# A minibinder against a TlpA disulfide reductase

The surface this binder covers is made mostly of loops, with helices at its edges, and it combines an exposed tryptophan with several arginines. It belongs to a TlpA disulfide reductase family protein from Roseobacteraceae. The binder, 67 residues long, meets it with strands and loops.

Target sequence: MRHALSATIYILAAVMANTGSADVSALLTGDMDGIERPEGTPEALAPEAEVARLDGGTARLSDWSGRPVLLNFWATWCAPCREEMPSLAALAADPESAGNVAVVTVASGRNAPPAVERFLSETGAGDLPVLLDADRILSRTAGVRQLPLTIILDGSGREIGRLSGIADWNGEDARALLSEVAAMGTGG

Starting binder: MRRIRVPAEAVDAEPDEGVEYEGRQVRLFPDVSRILRGRTADGVEYRFRILDYDVDRDTLLLEEIRQ

Predicted complex (target, then binder):
């Protein structure tokens, strides 16, 4: 049974392999089936941008280089963002997943500090990195049109795919996808 | 049907002066999905659908939902 599924996956992957991208097509199932893939190999997302961190100082996305990044755009006005955030927090807290992917969140636009605090407390996301994109540098470069938007970056900061809307990021489909993305980034 | 553009930061603001709508100051709060609730100081309630987020201006385009 597993061999037949493997053969089917290889056939679909072979048809898509002409893009030169990481071949995760067979893992775009369940909540991941809405992931849109870029054509070719895009440039690193906003490699020069310095963005304020909620915990002080600044960051660049390259601070998380070396492993995939699950980059989540949210705002305090966004109820669907609040609904999905616990799954991102759970994914990041799981030791198995934490070695495979960094979860980084971006508060898109200006968000009042008390509302940010309330959002993080209500969702259990207080231990996640939060970038305060008040100037919308990351949001504009990512092409944010609606929230939530989640972008999967490889270890070099290049987009592998993106999902508009809610997902269970701690679900089996997401974990399988992210594990495969991590394996490809390490050469293995 | 009425549409207004509001700063995104006006939602759930502190201090919450609200946004002007139909001659009233309406405080805005997230609800479910892409809906905001609105409430005036004297208790008039509104519901708005978020039609669009303009990332360049950091604004929301809202459309009132009549009961």
């Amino acid at each position: 049974m597993r061999h037949a599924l493997s053969a089917t996956i290889y056939i679909l992957a072979a048809v898509m392999a002409n893009t030169g991208s990481a071949d995760v097509s067979a893992l775009l199932t369940g909540d991941m089936d809405g992931i849109e893939r870029p054509e070719g190999t895009p440039e690193a997302l906003a490699p020069e941008a310095e963005v304020a961190r909620l915990d002080g100082g600044t960051a660049r996305l390259s601070d998380w280089s070396g492993r995939p990044v699950l980059l989540n755009f949210w705002a305090t006005w966004c109820a669907p963002c609040r609904e999905e955030m616990p799954s991102l927090a759970a994914l990041a807290a799981d030791p198995e997943s934490a070695g495979n992917v960094a979860v980084v969140t971006v508060a898109s636009g200006r968000n009042a500090p008390p509302a940010v605090e309330r959002f993080l407390s209500e969702t259990g996301a207080g231990d996640l990195p939060v970038l305060l994109d008040a100037d919308r540098i990351l949001s504009r470069t990512a092409g944010v049109r609606q929230l939530p938007l989640t972008i999967i970056l490889d270890g070099s900061g290049r987009e592998i795919g993106r999902l508009s809307g809610i997902a269970d990021w701690n679900g089996e489909d997401a974990r399988a996808l992210l594990s495969e993305v991590a394996a490809m980034g390490t050469g293995g | 049907m009425r549409r207004i553009r509001v700063p995104a930061e006006a939602v759930d603001a502190e201090p919450d002066e609200g946004v002007e709508y139909e001659g009233r100051q309406v405080r805005l709060f997230p609800d479910v999905s892409r809906i905001l609730r609105g409430r005036t100081a004297d208790g008039v309630e509104y519901r708005f659908r978020i039609l669009d987020y303009d990332v360049d201006r950091d604004t929301l385009l809202l459309e009132e939902i009549r009961q």

At the outset, binder residues V11, P30, I50, Y53 and L60 gather around the target's W77, while binder E9 and D12 form salt bridges with target R110 and R118. Each round mutates the template, the best design so far, and only an improvement replaces it. All structures and binding effects here are model predictions, and experiments might show something different.

## Round 1: D56E

D56E, in a binder loop, is predicted to be tolerated, with no real change in binding. Glutamate keeps the backbone hydrogen bond to target R136 and reaches far enough to form a salt bridge with target R140. That pair brings no apparent gain, perhaps because water competes for both charges, and the template keeps D56.

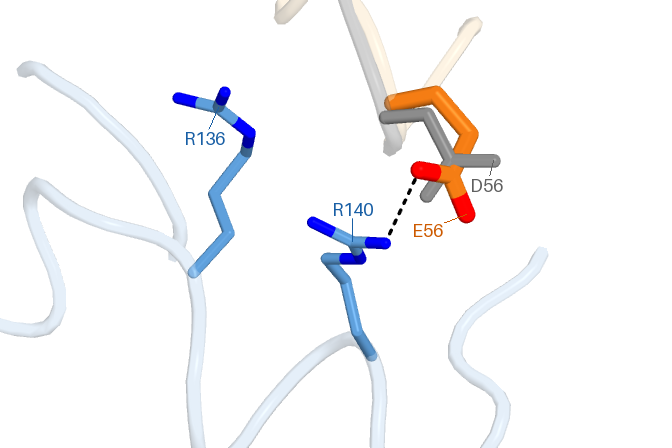
D56E beside target R136 and R140, with the old side chain gray, the new one orange and target residues blue. Dashes in these pictures mark polar contacts in a single prediction; the text follows the consensus of the predictions, so the two can differ.

## Round 2: P30K

P30K, in the binder's third strand, is predicted to be severely damaging. Proline rests against target W77, whereas the lysine variant cannot be placed on the target with any confidence. A long, positive side chain is probably a poor substitute for a compact ring on this arginine-rich surface.

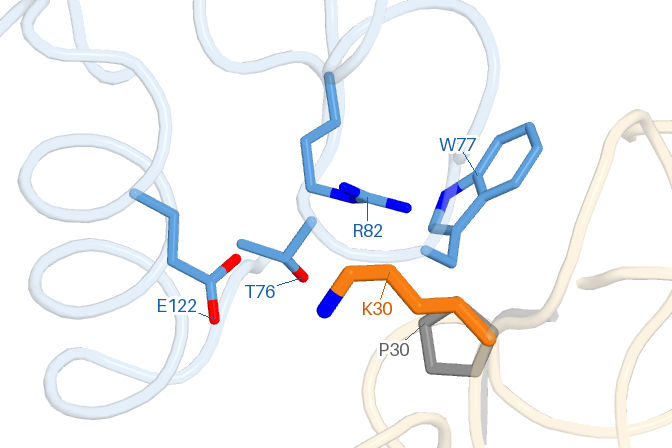
P30K with target T76, W77, R82 and E122.

## Round 3: F29Y

Predicted binding is essentially unchanged by F29Y, one position earlier in the same strand. Neither ring makes a lasting contact with the target, so the added hydroxyl has no evident partner there. The template keeps F29.

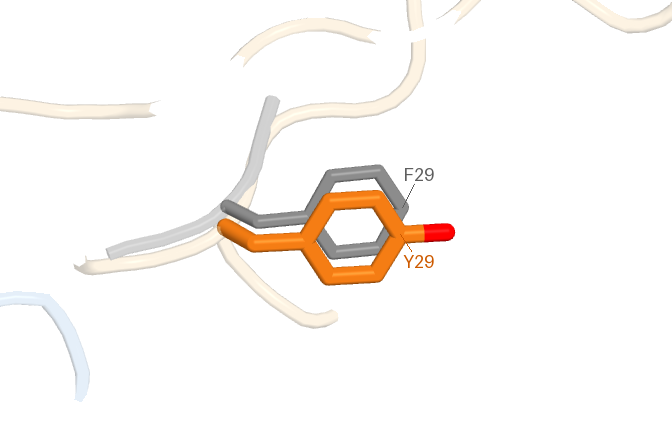
F29Y, with no target residue close enough to be drawn.

## Round 4: P30A

P30A is computed to be unfavorable. Alanine still touches target W77, and binder A8 now does too, but binder D12 loses its salt bridge to R118 and binder V55 slips off R136 and S139. Such scattered losses suggest that proline, with its restricted backbone, helps set how the whole binder sits.

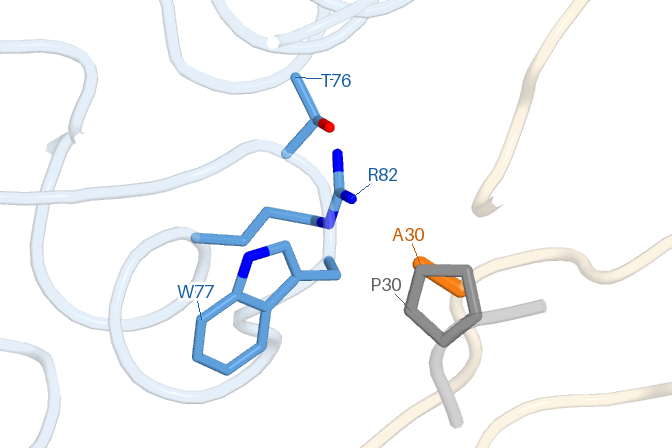
P30A with target T76, W77 and R82.

## Round 5: P30I and D56N

Together, P30I and D56N are predicted to diminish binding. Isoleucine keeps the contact with target W77, but N56 gives up the backbone hydrogen bond to R136 and only grazes R136 and R140. Nearby, binder V55 leaves S139 and R140, and binder D58 leaves G109. Either mutation could be responsible, and neither is kept.

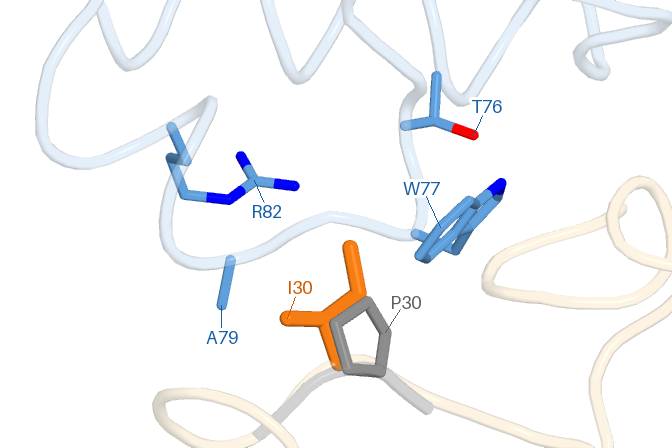
P30I with target T76, W77, A79 and R82.

## Round 6: V32Q

V32Q, also in the third strand, is predicted to be damaging. Valine and glutamine both just brush target A79, and the only loss is binder V55's contact with R140, so the contacts explain little. Valine's greater preference for strands may matter.

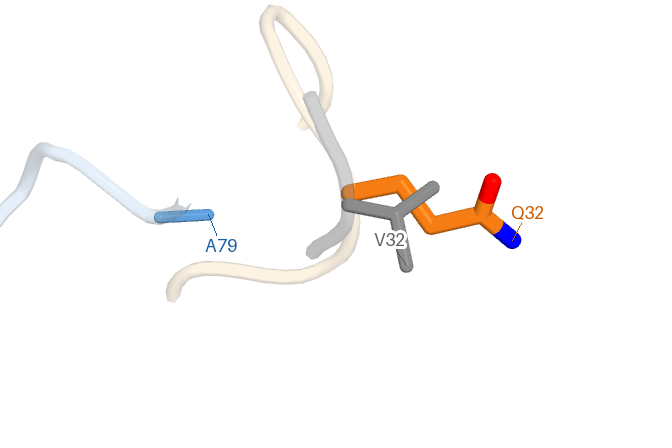
V32Q beside target A79.

## Round 7: Y53W

Y53W, in the fifth strand, is predicted to boost binding. Tyrosine lies against target W77 and V144 and hydrogen bonds to S108. Tryptophan gives up that bond but extends across R145, Q146 and L147 as well. Binder A8 also reaches W77, while binder V55 leaves S139 and R140. The broader ring probably buries enough of this target loop to outweigh the losses, and W53 joins the template.

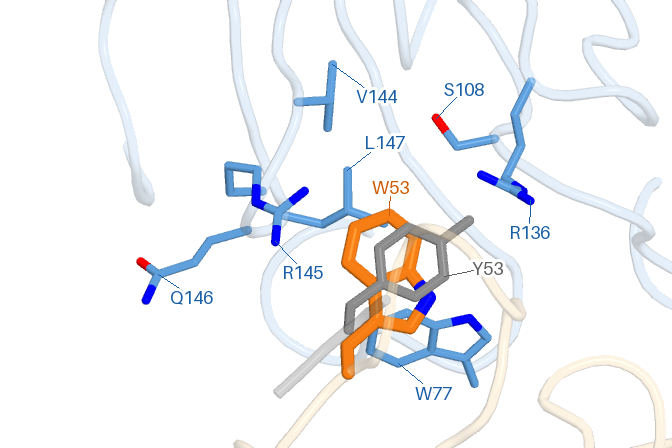
Y53W among target W77, S108, R136 and V144 to L147.

## Round 8: A8V

A8V, in a binder loop, is computed to be strongly favorable. Alanine touches only target W77, while valine spans W77 and R110. The backbones of binder R57 and D58 now hydrogen bond to R110, and D58 also settles against it. The added methyl groups plausibly fill a gap and steady the arginine for these partners. V8 is carried forward alongside W53.

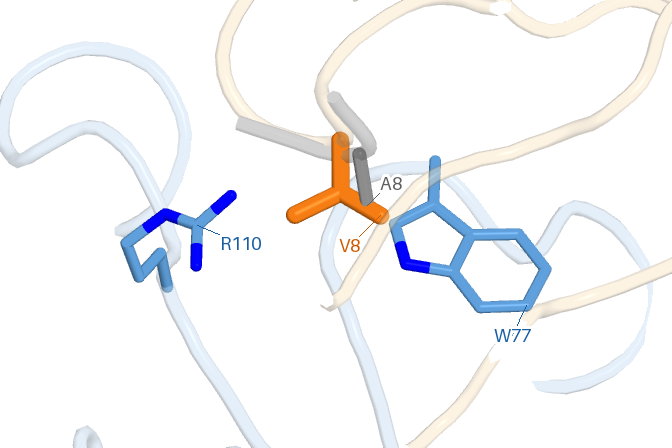
A8V with target W77 and R110.

## Round 9: V32F and L60Q

V32F combined with L60Q is predicted to diminish binding sharply. F32 stays at the fringe of target A79, and Q60, in the sixth strand, still meets W77. However, binder W53 and V55 lose contact with R136, and binder D58 loses a salt bridge with R110. A polar amide in the greasy cluster around W77 is a plausible cause, though V32F may share the blame. Both are dropped.

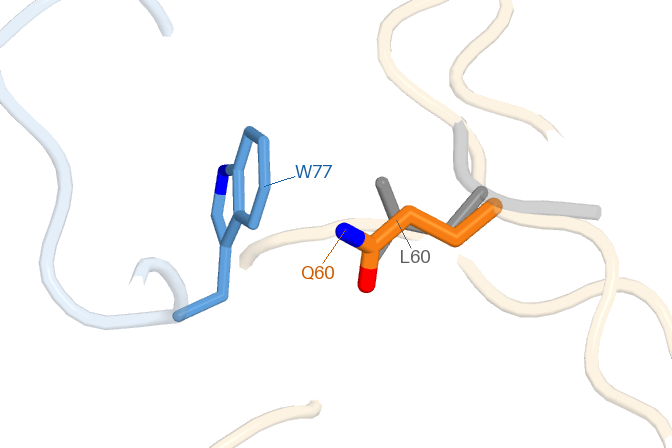
L60Q beside target W77.

## Round 10: L60F

On its own, L60F is computed to be highly unfavorable. Phenylalanine touches target W77 as leucine does, but binder I50 loses W77, V8 loses R110 and W53 loses R136, with only a new contact between binder E9 and N111 in return. The rigid ring seems to crowd its neighbors, so hydrophobicity alone is apparently not enough here.

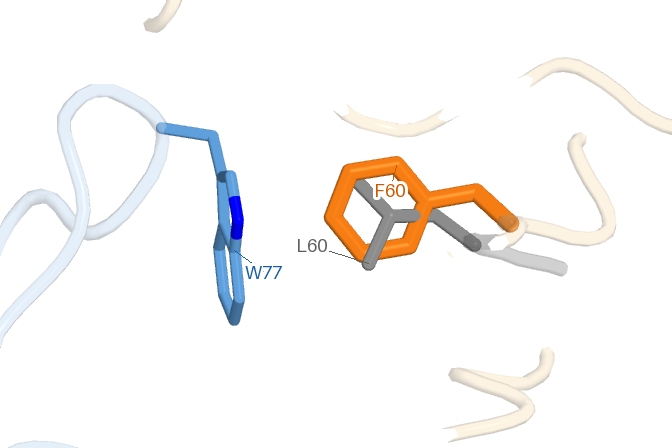
L60F beside target W77.

## Round 11: D12N and W53L

The pairing of D12N, in a binder loop, with W53L is predicted to be damaging. N12 keeps a backbone hydrogen bond to target R118 but cannot form the salt bridge, and binder E14 loses its own bridge to R118. L53 retains only W77, abandoning R136 and the stretch from V144 to L147. New polar contacts, from binder V55 to R140 and D58 to R136, evidently do not compensate. The cost cannot be divided between the mutations, and the template stands.

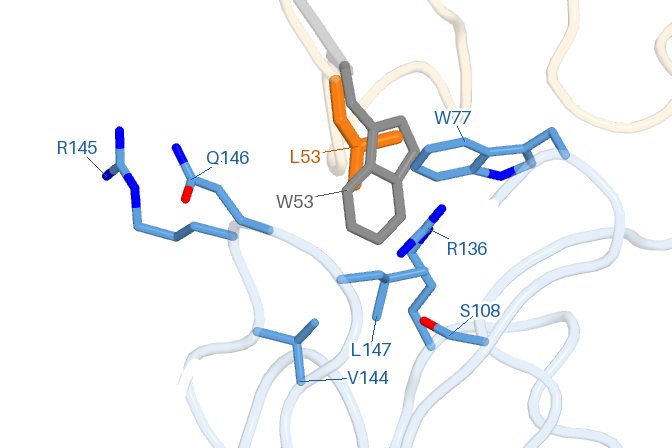
W53L among target W77, S108, R136 and V144 to L147.

## Round 12: D31L and S33G

D31L and S33G, in the third strand and the loop after it, are jointly predicted to be advantageous. Before and after, position 31 only skims target A79, and position 33 skims A79 and P80. The visible gain is next door, where binder P30 now rests on A79. Removing a charge or freeing the backbone may let this edge settle closer, but neither mutation can be credited alone. Both enter the template.

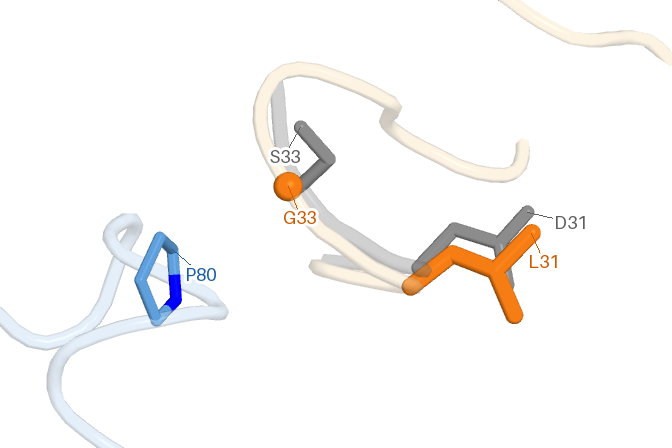
D31L and S33G near target P80.

## Round 13: E9N

E9N, in the loop beside V8, is predicted to diminish binding. Asparagine still lies against target R110 and also touches N111, but the salt bridge to R110 is gone. The negative charge therefore appears to be worth more than the extra contact, and E9 stays.

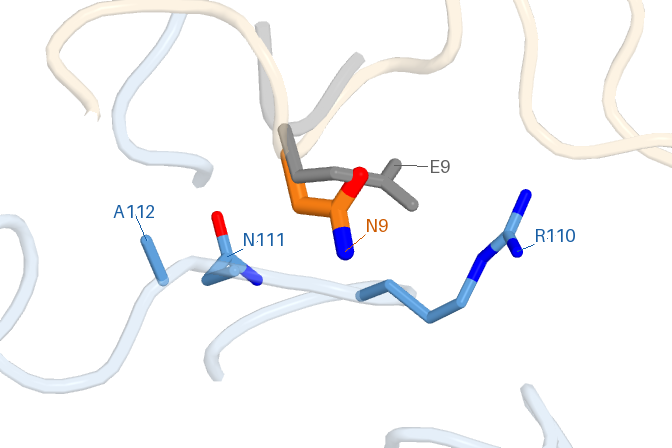
E9N with target R110, N111 and A112.

## Round 14: V8P

V8P is predicted to be tolerated, leaving binding about level. Proline keeps contact with target R110 but not W77, and binder R57 loses its backbone hydrogen bond to R110. New contacts from binder E9 to N111 and A112, and from D58 to R136, may make up the difference. With no net gain, the template keeps valine.

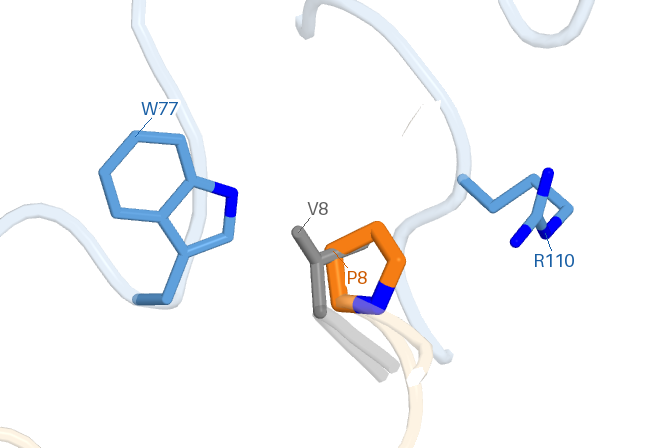
V8P with target W77 and R110.

## Round 15: W53Q

W53Q is computed to be unfavorable. Like leucine in round 11, glutamine reaches only target W77, letting go of R136 and V144 to L147, and binder V55 loses R145. As a single mutation, it supports the inference that this position benefits from a broad ring.

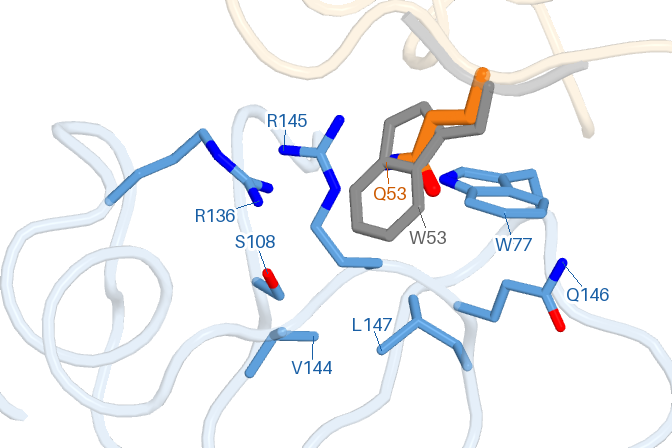
W53Q among target W77, S108, R136 and V144 to L147.

## Round 16: V8I

Predicted binding is diminished by V8I. Isoleucine keeps target W77 and R110 and adds G109, yet binder D58 loses its backbone hydrogen bond to R110. Although binder E9 and D58 pick up contacts with A112 and G109, the extra carbon may be enough to disturb the arrangement around R110. V8 remains.

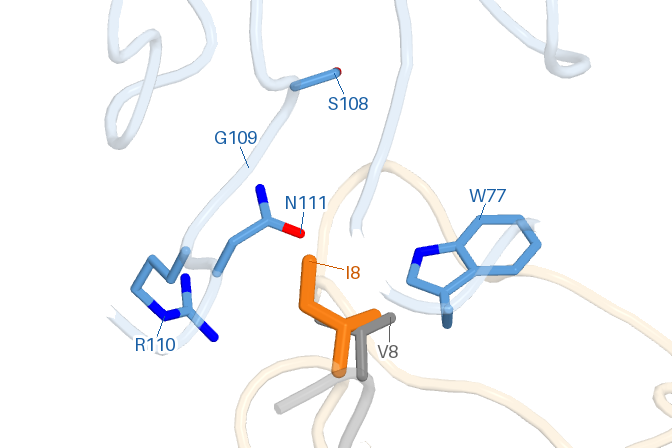
V8I with target W77 and S108 to N111.

## Round 17: P30K and I50V

P30K together with I50V is predicted to be severely damaging. In the template, P30 lies against target A79 and R82, and I50, in the fifth strand, against W77. The variant has no reliably modelled binding mode. Lysine near R82 may be repelled, and since P30K alone has the same effect in round 2, little can be concluded about I50V.

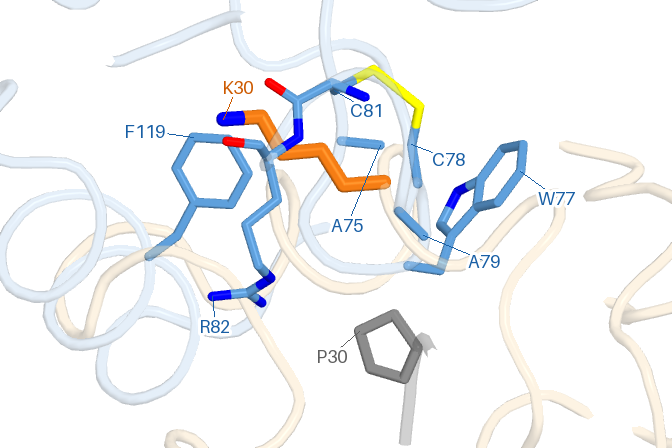
P30K laid onto the template's pose, near target W77, A79, R82 and F119.

## What this target wants from a binder

The best design is the template from round 12, carrying A8V, D31L, S33G and Y53W. It has a confidently modelled interface and is predicted to bind far better than the starting design.

Final binder: MRRIRVPVEAVDAEPDEGVEYEGRQVRLFPLVGRILRGRTADGVEYRFRILDWDVDRDTLLLEEIRQ

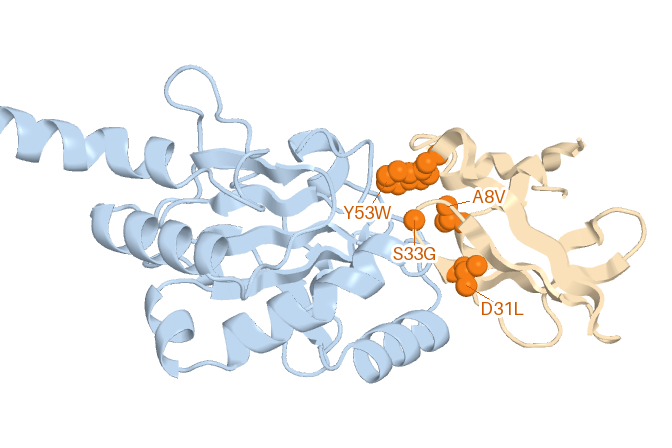
The final complex, with the target pale blue, the binder pale orange and side chains that differ from the start as orange spheres.

The predictions favor a closely fitted nonpolar cluster around target W77, built from binder V8, V11, I50, W53 and L60. Position 53 does best with tryptophan, which also covers the target loop from V144 to L147. Position 8 suits a compact residue that reaches R110: valine or proline does well, while alanine seems too small and isoleucine too large. Leucine is favored at 60 and proline at 30, with the pair L31 and G33 beside it.

Around that cluster, the predictions favor an acidic residue at binder position 9 and backbone hydrogen bonds from 57 and 58, all directed at target R110. Binder D12 and E14 pair with R118, though their individual worth is untested. The mutations to avoid are lysine at 30, phenylalanine at 60, glutamine at 32, a smaller side chain at 53 and loss of the charge at 9. An added contact is not always a predicted gain, as the salt bridge to target R140 shows.